The target, a dCMP deaminase family protein, had the sequence: MRLSSDEYFIELTKIVAKRSPCLSRQVGCVLVDKNNIVLSTGYNGPPRGQEHCLKCIRKNTNNIHLCRAIHAEQNALLFCPDINKINKAYVTYSPCNTCTKLLLNTSCKEIIYIEDYRENEFIFNQYNLNSIIVRKYDK

The starting design, a 90-residue minibinder, had the sequence: GPSPEEVFEERLERALELLKEGKSSEVTIIFRMKDKDKNVPLQLTLKANDKKELEKIPDQLKEFVEKVRKDYSDELAERVEKIIKKVLSR

Predicted structure:
Amino acid sequence: MRLSSDEYFIELTKIVAKRSPCLSRQVGCVLVDKNNIVLSTGYNGPPRGQEHCLKCIRKNTNNIHLCRAIHAEQNALLFCPDINKINKAYVTYSPCNTCTKLLLNTSCKEIIYIEDYRENEFIFNQYNLNSIIVRKYDK
Amino acid sequence: GPSPEEVFEERLERALELLKEGKSSEVTIIFRMKDKDKNVPLQLTLKANDKKELEKIPDQLKEFVEKVRKDYSDELAERVEKIIKKVLSR
């Protein structure tokens, strides 16, 4: 049976997440244009050229600020050839406030996530007039 | 370009469509509107785990309007409510 666009990109995003070297939580992101063409993918991991983690700072300190990992959304955006063509962002976990702000500053209209990671009730900041839908994927 | 009100209207229509079609059980709209010459951020989350819970969406929207009234102003809440009523009447 043919997968819907959401089903297809969700499965692709899960595969991308499997490339993450993160010890605590593997995250994938897929950026798609309005014609359902993949623009970019990204997964979380340490900055380019750095060694993979041996112990998870996040788990051992309960302080996310000590983690040096670049988020999947951030990596996908960094390597996206044209951020003004983005229509949808698929992410394995709900986006943090920073990643949501970055996507608001692009043409992105919807962020679709699979699993809750942070409370969504307080995704807020000083945003421009552009708005975005953030939604959980349900079959 | 479209006004903040027009953007919210469009996003609310899309959110309701997603919930009614069962594509998502939880949809959040992040947007801004002007209140007393200042742009303020607004966040509306709508939840429906099945078709029966769709009947609760008007109550969730009413709660949002009252939260806007409490946190900002009667004037802003009335503008938001007008848009909500317009979308729900379709």

The site lay along a strand near the target's C-terminus. The binder's first strand paired with it through backbone hydrogen bonds to target Ile132, Val134 and Lys136, and the preceding binder loop reached target Arg135 and Asp138. The binder's first helix covered target Ile133 and Arg135 and formed a salt bridge with target Glu110. All structures and binding outcomes described here were computed, and none was measured. Each round modified the best design so far, termed the parent.

The first round changed serine 24 to lysine. This binder loop residue had rested against target Arg135, hydrogen bonding to it and to the backbone of target Lys136. Versus the parent, the variant was predicted to bind far worse. No reliable pose emerged, but lysine probably could not reproduce the short hydroxyl's bonds and would have brought positive charge close to the arginine.

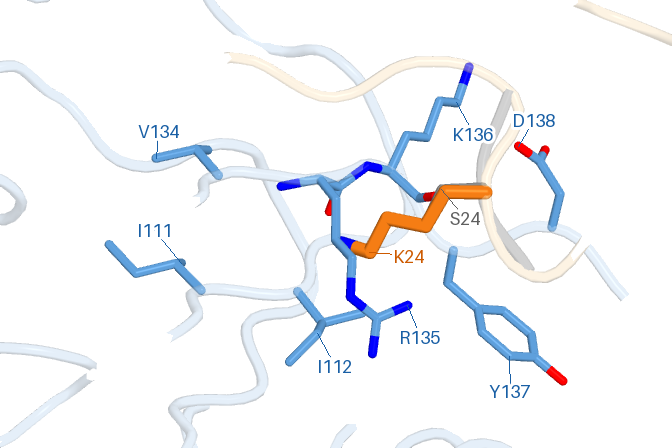
Serine 24 to lysine, overlaid on the parent's pose near target Arg135, Lys136 and Asp138, with the old side chain in gray, the new one in orange and target residues in blue. Each close-up shows one of several predicted models, with close polar atoms joined by dashes; the text follows the consensus of the predictions, so the two can differ.

The second round changed isoleucine 30 to threonine in the binder's first strand, where it had packed against target Ile132 and paired with its backbone. The model suggested that the substitution greatly hindered recognition of the target, and it could not place the binder with confidence. Threonine retains the branching that suits a strand, so its smaller, more polar side chain was the likely cause.

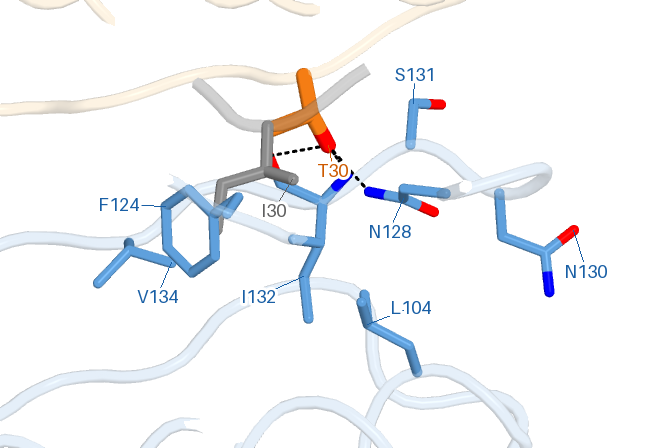
Isoleucine 30 to threonine, with target Leu104, Phe124, Ile132 and Val134.

In the third round, leucine 18 to alanine altered a residue of the binder's first helix that had lain against target Arg135. The computed effect was a large fall in affinity, with no dependable pose. The aliphatic stem of an arginine offers a surface for hydrophobic packing, and a methyl group was presumably too short to reach it.

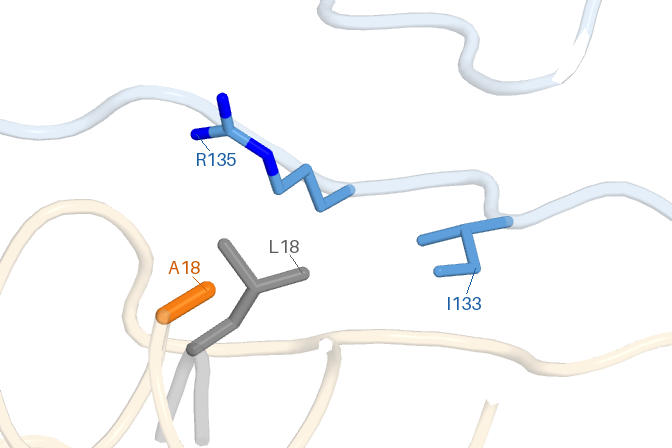
Leucine 18 to alanine, with target Ile133 and Arg135.

The fourth round changed serine 24 to alanine, at the binder loop position bonded to target Arg135 and Lys136. Relative to the parent, this variant was predicted to bind worse. Its placement was uncertain, but because alanine differs only in lacking the hydroxyl, the result implied that serine contributed hydrogen bonding as well as small size.

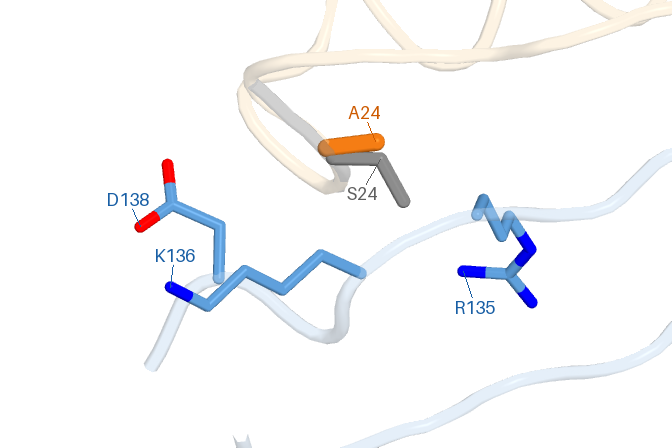
Serine 24 to alanine, with target Arg135, Lys136 and Asp138.

The fifth round combined arginine 14 to isoleucine, glutamate 26 to methionine and isoleucine 30 to tyrosine. Binder Arg14 had formed the salt bridge with target Glu110 and packed on target Ile133, although it lay near the like charges of target Lys88 and Arg135. Binder Glu26 and Ile30 had paired with target Lys136 and Ile132, respectively. The model indicated that the combination hindered recognition, and it gave no trustworthy pose. Loss of the salt bridge or crowding by tyrosine could have been responsible, but the effects could not be separated.

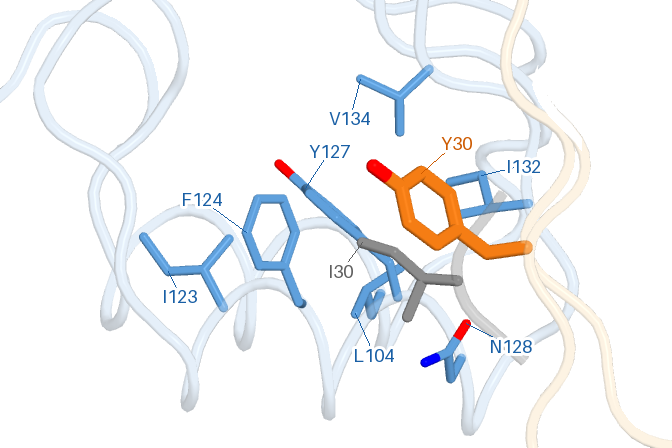
Isoleucine 30 to tyrosine, with target Leu104, Phe124, Tyr127 and Ile132.

The sixth round changed threonine 28 to asparagine, at a binder strand position that had engaged target Val134 only through the backbone. Predicted affinity remained about the same, and the parent was retained. Asparagine preserved the pairing, packed on Val134 and added a hydrogen bond to its backbone. Elsewhere, binder Arg14 gained packing on target Glu110, while binder Arg11 lost its hydrogen bond to target Ser131. The new bond may merely have repaid the cost of removing water from a polar amide.

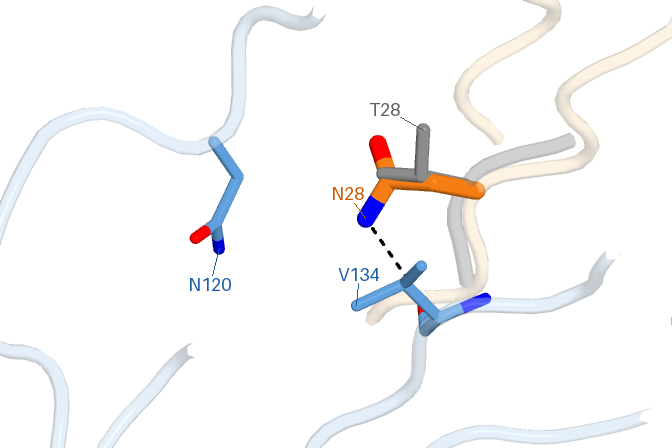
Threonine 28 to asparagine, with target Asn120 and Val134.

In the seventh round, leucine 18 to phenylalanine placed a ring where the binder helix had met target Arg135. Compared with the parent, the variant was expected to bind worse, and its pose was unresolved. Aromatic rings can stack on arginine, but this space probably accommodated leucine's shape better than a rigid, flat group.

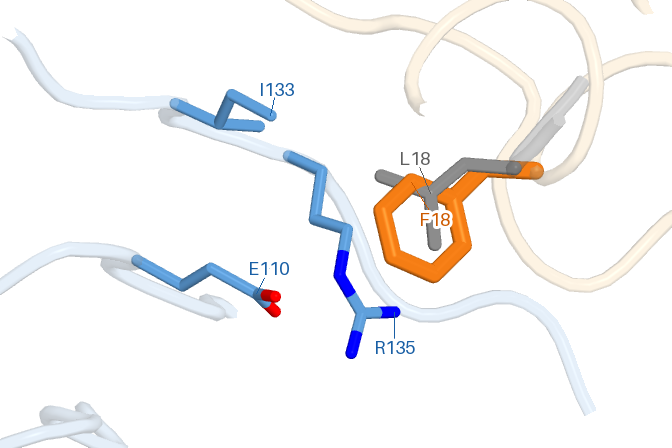
Leucine 18 to phenylalanine, with target Glu110, Ile133 and Arg135.

The eighth round changed isoleucine 30 to methionine, replacing the binder side chain that had rested on target Ile132. According to the model, the substitution impaired recognition and left the binding mode uncertain. Taken with the threonine result, this suggested that the position needed both hydrophobic bulk and a branched, strand-favoring shape, of which methionine supplied only the former.

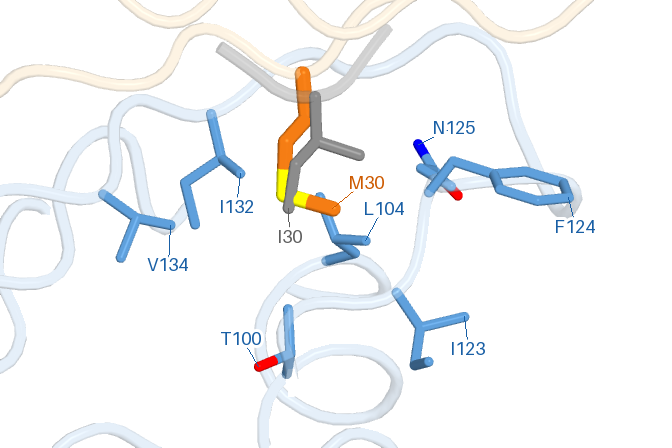
Isoleucine 30 to methionine, with target Leu104, Phe124, Ile132 and Val134.

The ninth round introduced alanine 15 to leucine, leucine 18 to valine and glutamate 26 to arginine. In the parent, binder Ala15 had grazed target Ile133, Leu18 had packed on target Arg135, and Glu26 had paired with the backbone of target Lys136. Together the substitutions lowered computed affinity, and no convincing complex formed. Valine may have been too short, leucine too bulky, or arginine repelled by Lys136, but none could be singled out.

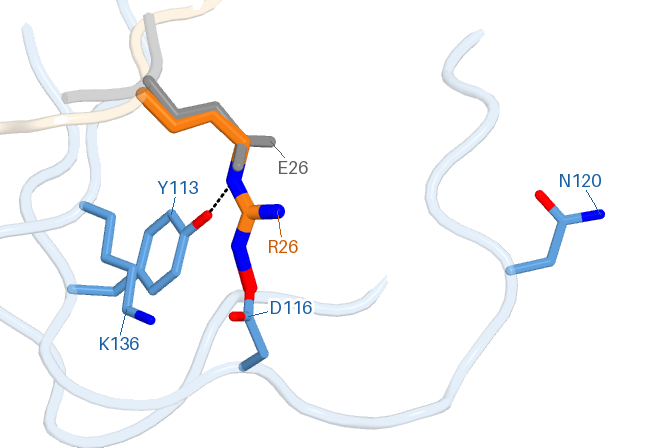
Glutamate 26 to arginine, with target Tyr113, Asp116, Asn120 and Lys136.

The tenth round changed leucine 18 to tryptophan, again at the binder's helical contact with target Arg135. Against the parent, the variant was predicted to bind worse, and it could not be positioned reliably. As with phenylalanine, the ring system was probably a poor fit, although both aromatics cost less than truncation to alanine.

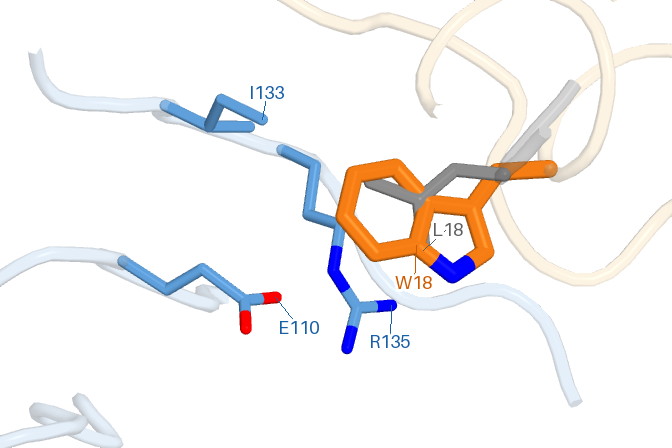
Leucine 18 to tryptophan, with target Glu110, Ile133 and Arg135.

The eleventh round changed glutamate 26 to valine at the start of the binder's first strand, which had been joined to target Lys136 through the backbone. The model suggested that the substitution greatly enhanced recognition, and the variant became the parent. Valine kept the same pairing and binder Arg11 lost its bond to target Ser131, so the contacts did not explain the gain. Valine strongly favors strand conformations, however, and may have held this segment ready to pair.

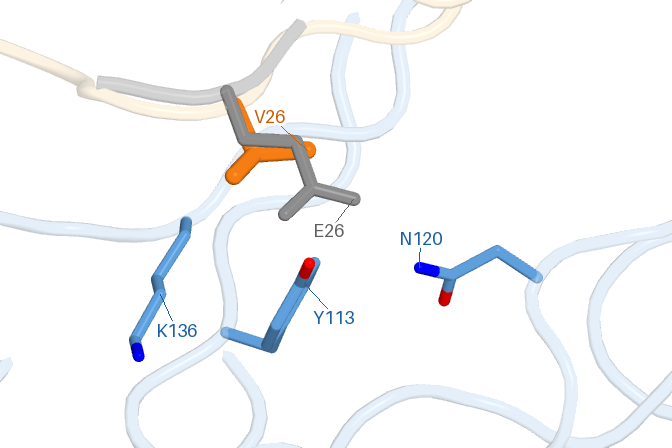
Glutamate 26 to valine, with target Tyr113, Asn120 and Lys136.

In the twelfth round, lysine 38 to glutamate reversed a charge in the binder's second strand, at a residue with no persistent target contact. The substitution reduced predicted affinity and was discarded. Glutamate likewise made no lasting contact, and binder Arg32 gained a hydrogen bond to the backbone of target Asn125. Neither observation accounted for the decline.

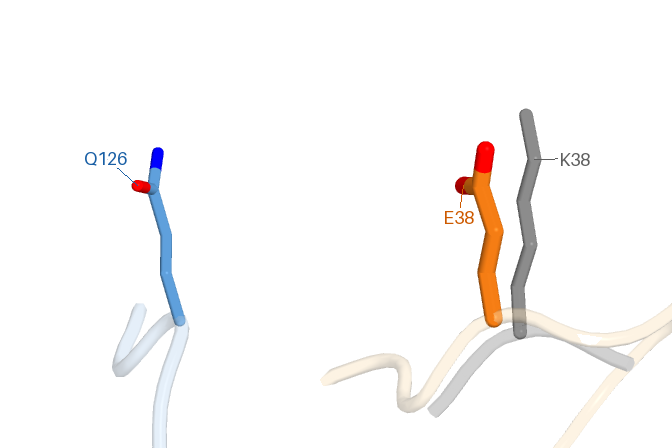
Lysine 38 to glutamate, with target Gln126.

The thirteenth round changed threonine 28 to isoleucine, at the binder position paired with the backbone of target Val134. Versus the parent, the variant was predicted to bind better, and it was carried forward with Val26. Isoleucine maintained the pairing and packed against target Asn120, Phe122 and Val134, while binder Arg11 regained its bond to target Ser131. A larger, nonpolar branched residue probably covered this largely hydrophobic patch better than threonine or asparagine had.

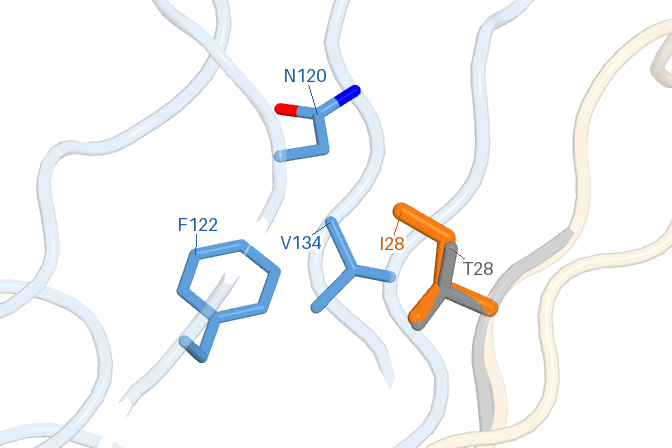
Threonine 28 to isoleucine, with target Asn120, Phe122 and Val134.

The fourteenth round combined arginine 32 to proline, asparagine 39 to valine and proline 41 to glycine. Binder Arg32, in the first strand, had packed on target Asn128 and Leu129 and bonded to the backbone of target Gln126. In the binder's second strand, Asn39 had made no stable contact and Pro41 had rested on target Phe124. The model indicated that the set enhanced recognition, and all three entered the parent. Pro32 packed on target Leu129 and Asn130, Val39 brushed target Asn128, and Gly41 kept only marginal contact with Phe124. The bond from binder Arg11 to target Ser131 disappeared again. The binder may have settled more comfortably against this target loop, but no single substitution could be credited.

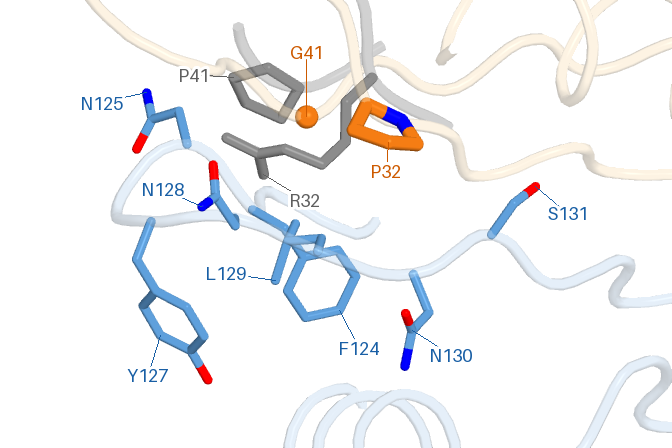
Arginine 32 to proline and proline 41 to glycine, with target Phe124, Asn128, Leu129 and Asn130.

The fifteenth round changed serine 24 to arginine in the binder loop, where serine still bonded to target Arg135 and Lys136. Computed affinity fell sharply, and the parent was kept. Arginine formed a salt bridge with target Asp6, but it gave up serine's contacts and approached the like charge of Arg135. The new ion pair apparently could not offset these costs, in keeping with the lysine result.

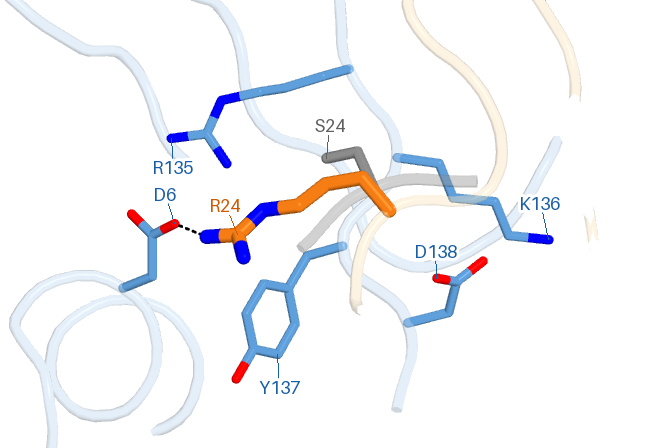
Serine 24 to arginine, with target Asp6, Arg135 and Lys136.

The sixteenth round changed leucine 18 to methionine at the binder helix position packed against target Arg135. Relative to the parent, the variant was predicted to bind worse and was set aside. Methionine still lay on Arg135, and binder Val26 gained packing on target Lys136. However, binder Ser24 lost its hydrogen bond and packing with Arg135, and binder Ile28 no longer touched target Asn120. Leucine's particular shape may therefore have helped to position the arginine for the neighboring loop.

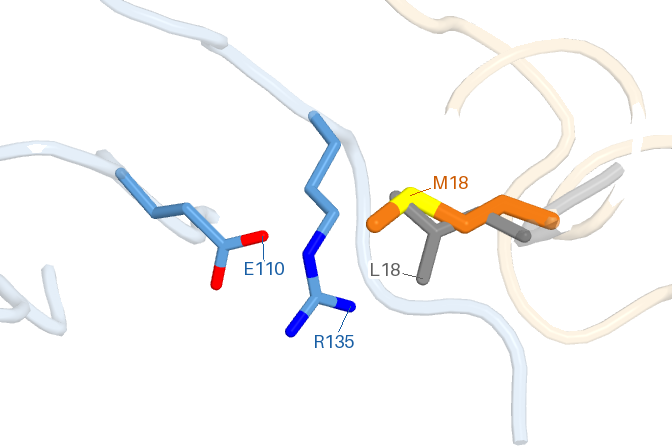
Leucine 18 to methionine, with target Glu110 and Arg135.

The best design overall came from the fourteenth round and carried Val26, Ile28, Pro32, Val39 and Gly41. It was predicted to bind far better than the starting design, with a confidently modelled interface.

Its sequence was: GPSPEEVFEERLERALELLKEGKSSVVIIIFPMKDKDKVVGLQLTLKANDKKELEKIPDQLKEFVEKVRKDYSDELAERVEKIIKKVLSR

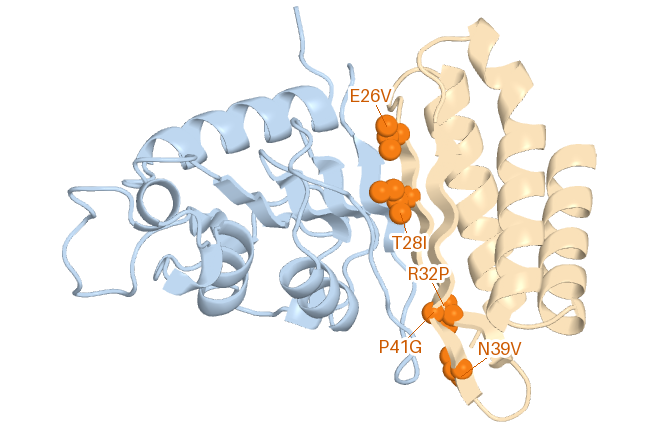
The final complex, with the target in pale blue, the binder in pale orange and the side chains that differ from the starting design as orange spheres.

Taken together, the predictions favored a binder strand paired with target Ile132, Val134 and Lys136 and bearing branched hydrophobic side chains. Valine suited binder position 26, and isoleucine suited position 28, against target Asn120 and Val134. Isoleucine was also preferred at position 30, where it finally packed on target Phe122, Phe124 and Ile132. Around target Arg135, the model favored leucine at binder position 18 and the small hydroxyl of serine at position 24. Binder Pro32, Val39 and Gly41 were supported only as a set. The final interface also included binder Arg14 at target Glu110, Lys23 and Ser25 at target Asp138, and Gln43 at the backbone of target Asn120 and Phe122, though none was varied alone. The predictions argued against long cationic residues or loss of the hydroxyl at binder position 24, smaller, aromatic or more flexible residues at 18, threonine or methionine at 30, and glutamate at 38.